User: The target is a DeoR-like helix-turn-helix domain-containing protein from Streptomyces, possibly just one domain of it.

Target sequence: MPEQITRRGWLLLAIQGEPGPISTGRAEQLLATTPWSCHRNTARKDLRALHRRGLLRAVEANGRRTYTPTITGGGAG

Starting minibinder, 68 residues: MSRREIFSEMKSLLLELMEAAEKKSPEFERVVERLERFMERIRESGMDAEFMEEVALDFIEYYRRKMQ

Structure prediction before any mutation:
């Protein structure tokens, strides 16, 4: 539980450092740079949890889902 | 430093902290100091750092306990 909270906080920080919206695949790559033991669905679950809490926005286009931070996306983005 | 660069640097500092804790490295407290100085720079920049400070404190508290 505390590890899940710190992991999701770190992932949200990492997403804010990305040049644009990120896919589940990119989130997997980001988590793979960490010492956390992640399952293949960890990134997808983390992104869904952050989105459900309103911390990410989801953009769906052509069957692809990407995520961007809610705060960074104010007005302009 | 741009907003994106700031978040990217913090991401890297937290990764260093985690890795130092995993290894029980004597460098752990130096990484804590670097993170604290980084947060001071963010506050001086006028950026809203409340979220970043919460994450930093959570990481320091959690991983310092793991060092023991």
């Amino acid at each position: 539980m505390p590890e899940q909270i710190t992991r999701r906080g770190w992932l949200l920080l990492a997403i804010q450092g990305e040049p644009g919206p990120i896919s589940t695949g990119r989130a997997e790559q980001l988590l793979a740079t960490t010492p956390w033991s992640c399952h293949r669905n960890t990134a997808r679950k983390d992104l869904r949890a952050l989105h459900r809490r309103g911390l990410l926005r989801a953009v769906e286009a052509n069957g692809r889902r990407t995520y961007t931070p809610t705060i960074t996306g104010g007005g302009a983005g | 430093m741009s907003r994106r660069e700031i978040f990217s640097e913090m991401k890297s500092l937290l990764l260093e902290l985690m890795e130092a804790a995993e290894k029980k490295s004597p460098e752990f407290e130096r990484v804590v100091e670097r993170l604290e100085r980084f947060m001071e720079r963010i506050r001086e920049s006028g950026m809203d750092a409340e979220f970043m400070e919460e994450v930093a404190l959570d990481f320091i508290e959690y991983y310092r306990r793991k060092m023991q």

Where does the binder sit?

Expert: Its first and third helices cover a patch around target W10, L13 and Q16, along with a loop bearing target T34, P35 and W36. All structures and binding outcomes here are computed, and none has been measured. Each step changes the reference, meaning the best binder so far, beginning with your starting sequence.

User: Estimate whether K11->L improves, impairs or maintains binding.

Expert: It likely impairs it, so the change is dropped. Binder K11, in helix 1, lies against target W10 and A14, with a backbone hydrogen bond to W10. The leucine variant cannot be placed reliably, and the contacts don't explain why.

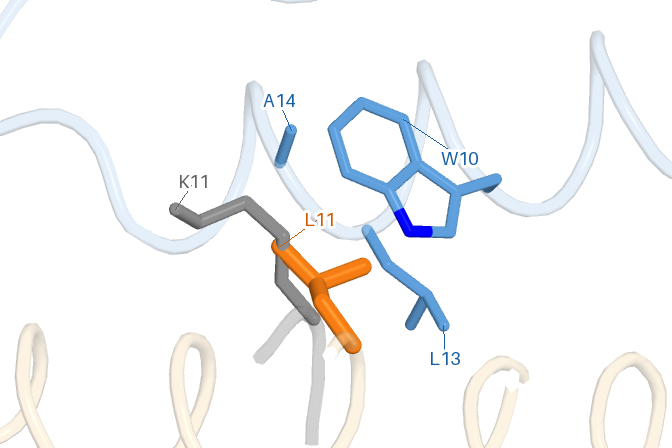
K11->L, with the old side chain in gray, the new one in orange, and target W10, L13 and A14 in blue. These views use one predicted model apiece and draw its polar contacts as dashes; the text counts only contacts that most of the models share.

User: Does the Y63->H variant retain less affinity than the reference?

Expert: Yes, it is predicted to retain far less. Binder Y63, in helix 3, hydrogen-bonds to target W36. With histidine, no dependable complex emerges, perhaps because the shorter side chain cannot reach as far as the tyrosine hydroxyl.

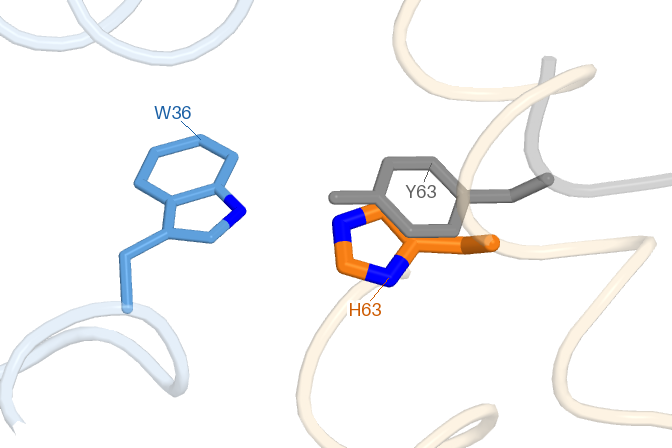
Y63->H beside target W36.

User: Is K11->M/L15->F/M18->A a gain or a loss for binding, in your view?

Expert: Seemingly a large loss, as modelled. Besides K11's contacts, helix 1 sets L15 against target T33 and T34, and M18 against target P35 and W36. The variant's placement is uncertain. Phenylalanine might crowd that loop while alanine leaves a gap, but no single change can be blamed.

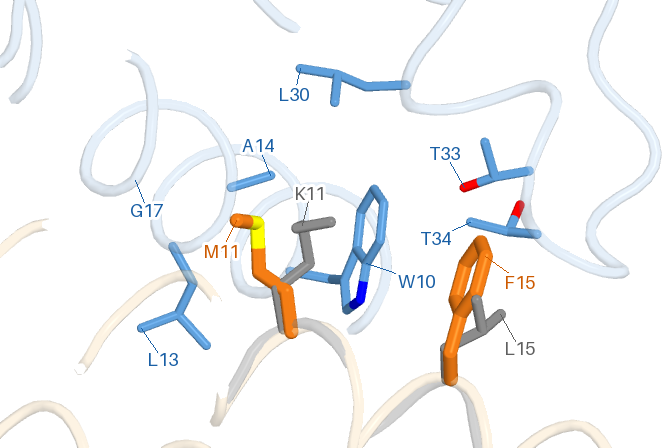
L15->F and K11->M, laid onto the earlier design's pose, near target W10, A14, T33 and T34.

User: True or false: M52->I would outperform the reference in binding the target.

Expert: False, it is expected to underperform badly. Binder M52, in helix 3, only grazes target L13, yet the variant has no convincing binding mode. So faint a contact doesn't explain this, though isoleucine's branching near the backbone may disturb the binder's own packing.

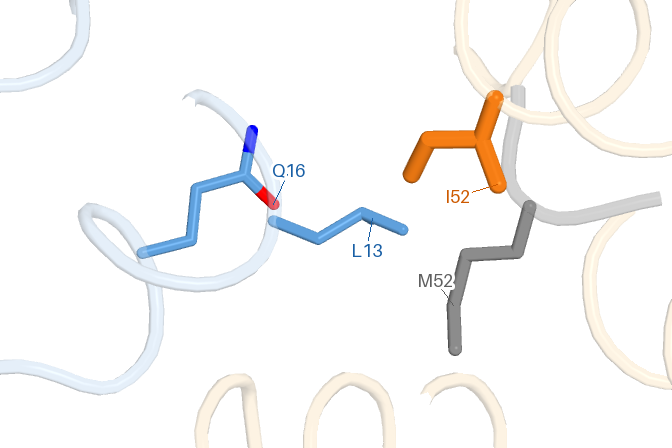
M52->I near target L13 and Q16.

User: Estimate what R4->F does to binding.

Expert: It likely impairs it severely. Binder R4, early in helix 1, rests on target G17, E18 and P19 and hydrogen-bonds to the E18 backbone. Phenylalanine leaves the docking unresolved. A rigid, nonpolar ring may suit this edge of the site less than a flexible, charged side chain.

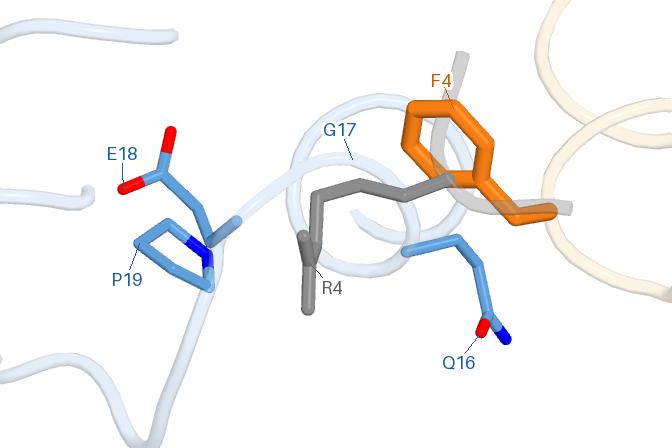
R4->F with target Q16, G17, E18 and P19.

User: Does F59->H leave less affinity than the reference has?

Expert: Yes, much less, by prediction. Binder F59, in helix 3, nestles against target T6, W10 and W36, whereas the histidine variant finds no clear position. A smaller, more polar ring is probably a poor partner for the two tryptophans.

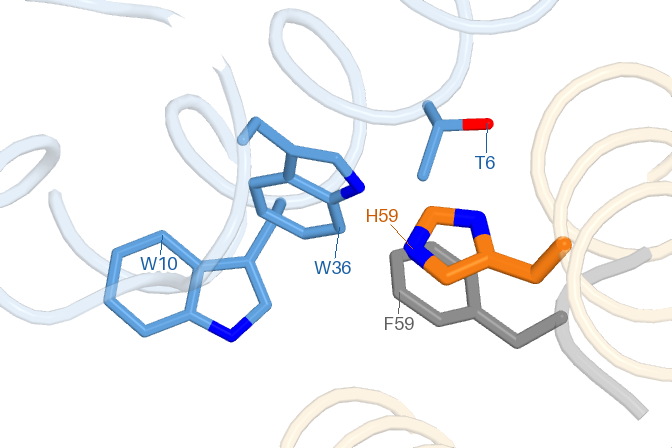
F59->H among target T6, W10 and W36.

User: Would you call F7->Y/K11->L/D48->N a gain or a loss?

Expert: A large predicted gain, and all three changes enter the reference. In helix 1, Y7 keeps phenylalanine's contacts with target L13 and Q16, reaches target G17 and adds a hydrogen bond to Q16. Binder L11 keeps lysine's contacts and also meets target L13. Binder position 48, in a loop, makes no lasting contact before or after. Elsewhere, binder E19 gains target P35, while binder R4 eases off target G17.

Tyrosine's new hydrogen bond is a plausible contributor, but it is not tested separately. Since K11->L alone was unfavorable, either its effect depends on the other changes or they outweigh it.

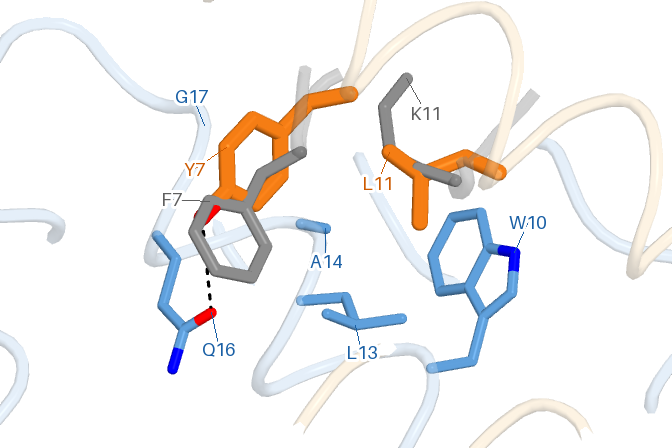
K11->L and F7->Y with target W10, L13, A14, Q16 and G17.

User: True or false: Y63->A would outperform this new reference.

Expert: False, it is computed to fall far short. Binder Y63 now only brushes target T6 and W36, yet alanine yields no trustworthy complex. As histidine also fared badly, tyrosine may provide support that its light contacts don't reveal.

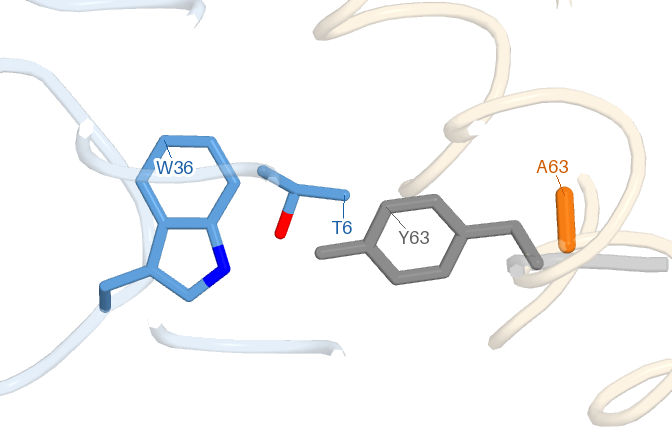
Y63->A near target T6 and W36.

User: Estimate whether R3->P improves, impairs or maintains binding.

Expert: It likely impairs it greatly. Binder R3, at the start of helix 1, hydrogen-bonds to the backbone of target Q16. Proline makes no persistent contact, and binder E19 loses target P35 too. Proline cannot donate a hydrogen bond, so this end of the helix probably loses an anchor.

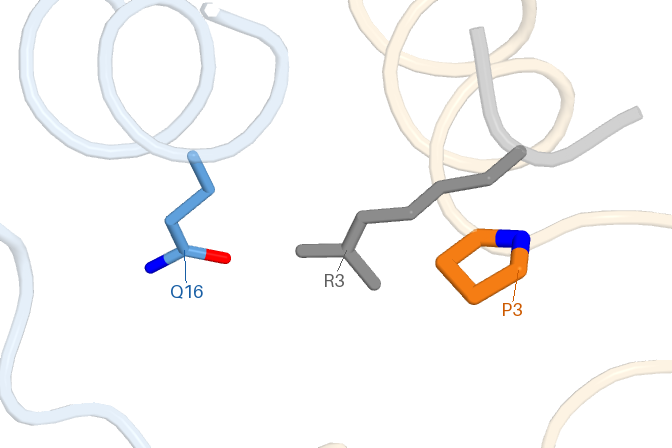
R3->P beside target Q16.

User: Does the F59->I variant retain less affinity than the reference?

Expert: Yes, its predicted affinity is lower. Isoleucine still meets target T6 and W10 but misses W36. Binder L15 gains target T33, and binder M18 gains target W10 and T34, while binder L11 loses its backbone hydrogen bond and binder E19 leaves target P35. The new contacts apparently don't make up for those lost with the broad phenyl ring.

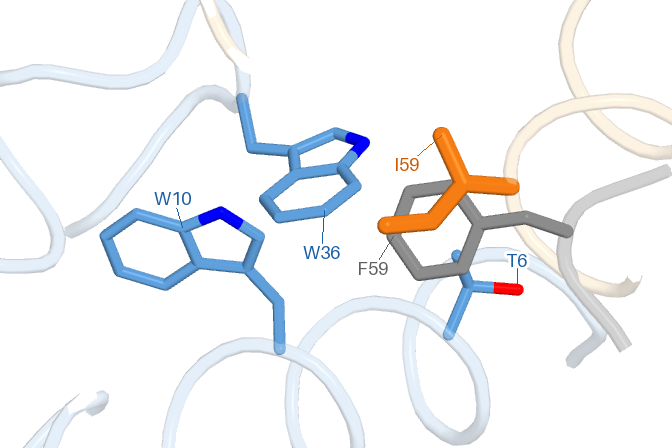
F59->I with target T6, W10 and W36.

User: In your view, is F51->N a gain or a loss?

Expert: A large gain in modelled binding, and it joins the reference. Binder F51, in helix 3, lay against target L12 and L13. Asparagine keeps L12, gives up L13, and both touches and hydrogen-bonds to target Q16. Amides can donate and accept hydrogen bonds, so pairing with that glutamine seems worth more here than hydrophobic bulk.

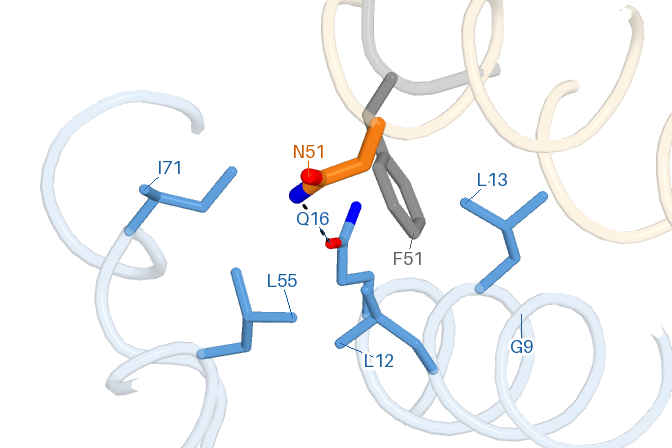
F51->N amid target G9, L12, L13, Q16, L55 and I71.

User: True or false: L14->S/M18->S/Y62->M would outperform the reference.

Expert: False, it is predicted to do far worse. Binder L14 sits on target W10, binder M18 on target P35 and W36, and binder Y62, in helix 3, on target P2, E3 and T6. The variant has no well-defined placement. Small, polar serines may uncover the tryptophans, though the three effects cannot be separated.

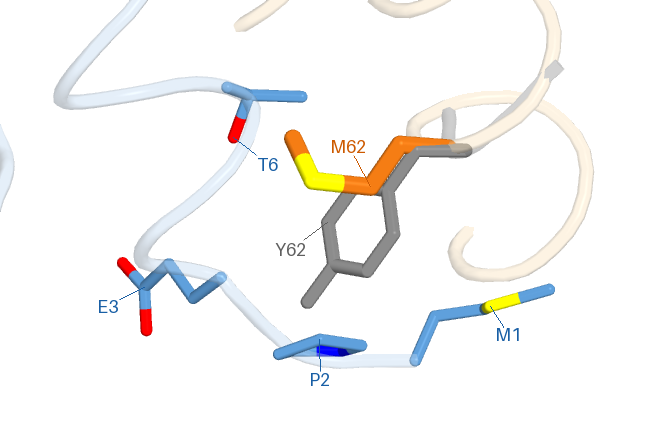
Y62->M, laid onto the earlier design's pose, near target M1, P2, E3 and T6.

User: Estimate the effect of L15->E on binding.

Expert: It likely impairs it sharply. Binder L15 now fits against target W10, T34 and W36, and glutamate gives no credible docking. Burying a negative charge on this largely nonpolar surface is presumably costly.

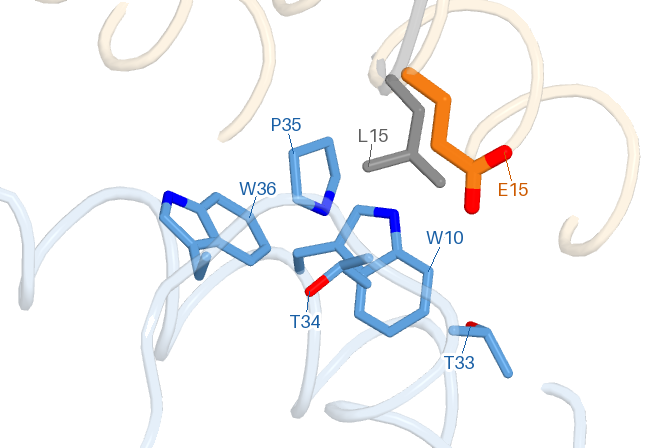
L15->E, laid onto the earlier design's pose, with target W10, T33, T34, P35 and W36.

User: Does V55->P retain less affinity than the reference?

Expert: Yes, far less is expected. Binder V55, in helix 3, covers target G9 and L13. Proline keeps only L13, and binder N51 loses its packing against target L12 and Q16. Proline interrupts helical hydrogen bonding, so it may distort the turn linking these two binder positions.

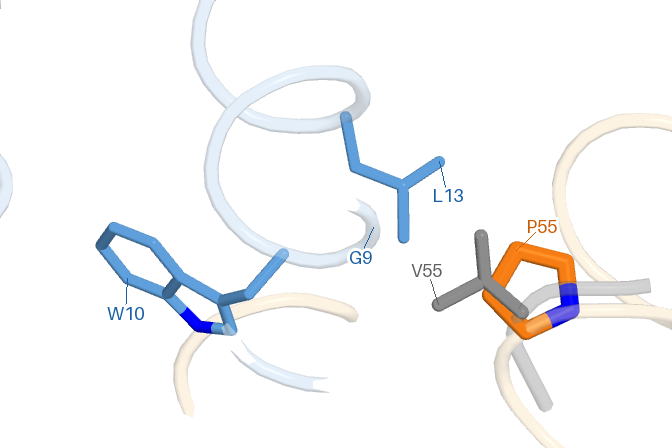
V55->P near target G9, W10 and L13.

User: Is L14->W a gain or a loss for binding?

Expert: Seemingly a heavy loss, by prediction. Binder L14, in helix 1, leans on target W10, and the variant cannot be positioned with confidence. The space beside that tryptophan may be too tight for another large ring.

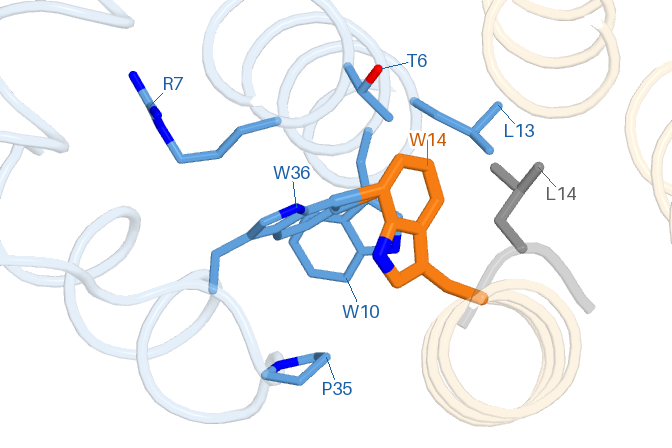
L14->W among target T6, R7, W10, L13, P35 and W36.

User: True or false: F59->L would outperform the reference.

Expert: False, its computed binding is much weaker. Phenylalanine spans target T6, W10 and W36, while leucine produces no reliable arrangement. Together with histidine and isoleucine, this suggests that neither a ring nor hydrophobicity suffices alone, and that the pocket prefers both.

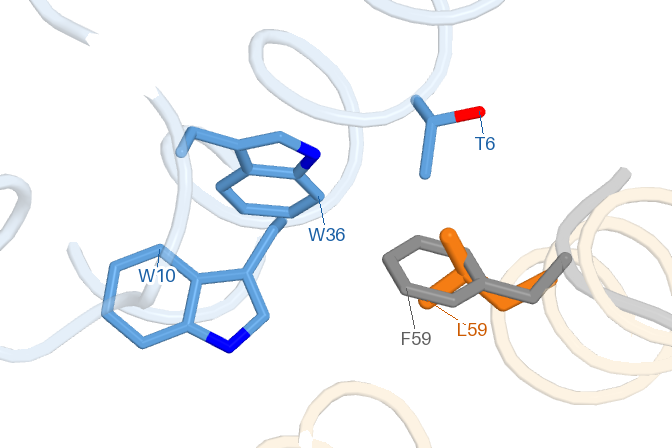
F59->L with target T6, W10 and W36.

User: Estimate whether R4->F improves, impairs or maintains binding in the present reference.

Expert: It likely impairs it severely again. Binder R4 now just skims target G17 and P19, but phenylalanine still leaves the complex undefined. Those contacts don't account for the loss. Arginine's charge or its preference for helices may matter.

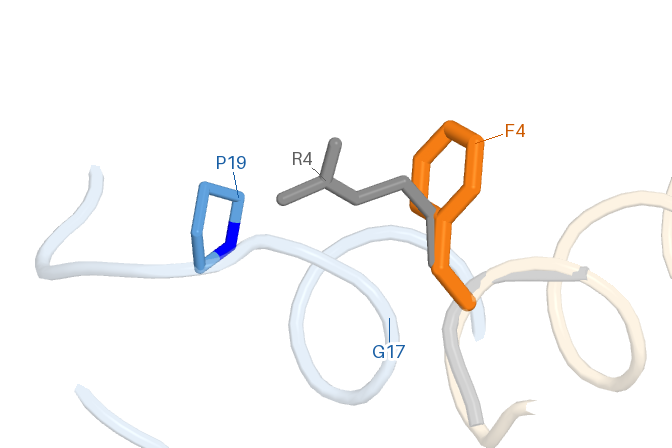
R4->F, laid onto the earlier design's pose, beside target G17 and P19.

User: Does the Y62->I variant retain less affinity than the reference?

Expert: No, it is predicted to hold more, and the change is kept. Isoleucine maintains contact with target P2 and T6 and trades target E3 for I5. Binder D58 also reaches target I5, and binder Y63 now presses against target T6 and hydrogen-bonds to it. A compact, nonpolar side chain may let helix 3 settle closer to this target helix.

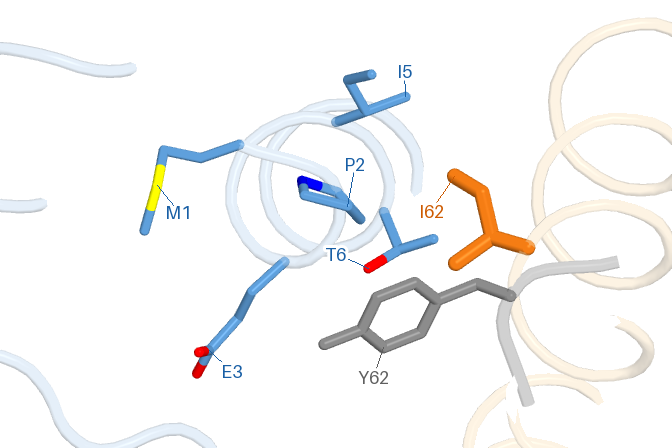
Y62->I with target M1, P2, E3, I5 and T6.

User: Which design is best overall?

Expert: The one carrying F7->Y/K11->L/D48->N/F51->N/Y62->I. Its interface is confidently modelled, and its predicted binding is far better than that of the starting design.

Final sequence: MSRREIYSEMLSLLLELMEAAEKKSPEFERVVERLERFMERIRESGMNAENMEEVALDFIEIYRRKMQ

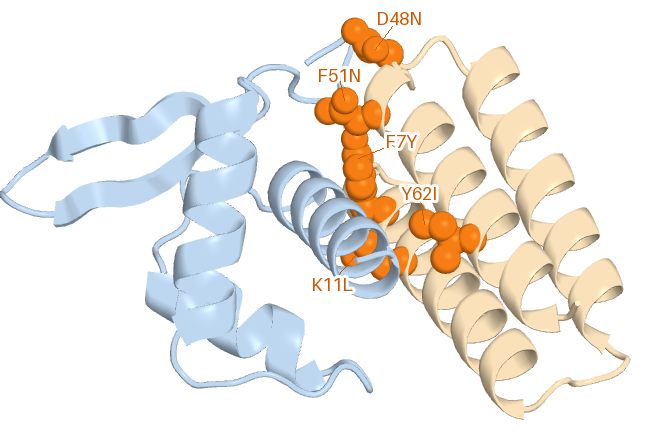
The whole final complex, with the target in pale blue, the binder in pale orange and the side chains that differ from the start as orange spheres.

User: What does this target want from a binder?

Expert: The predictions favor a nonpolar center with hydrogen bonds at its edges. Target W10, W36 and the adjoining loop are covered by binder L11, L14, L15, M18 and F59, where phenylalanine beats every replacement tried. Target L13 is met by binder Y7, M10, L11, M52 and V55.

Around target Q16, they favor hydrogen-bonding partners: binder R3 for its backbone, along with Y7 and N51. At the other end, they favor a compact hydrophobic residue at binder position 62, against target P2, I5 and T6, and tyrosine at 63. Binder E54 also forms a salt bridge with target R53, though no step tests its value.

The predictions argue against proline at binder positions 3 and 55, a negative charge at 15, tryptophan's bulk at 14 and phenylalanine at 4. They also caution against treating light contact as freedom to substitute, since replacing binder R4, M52 or Y63 sharply lowers expected binding even when those residues hardly reach the target.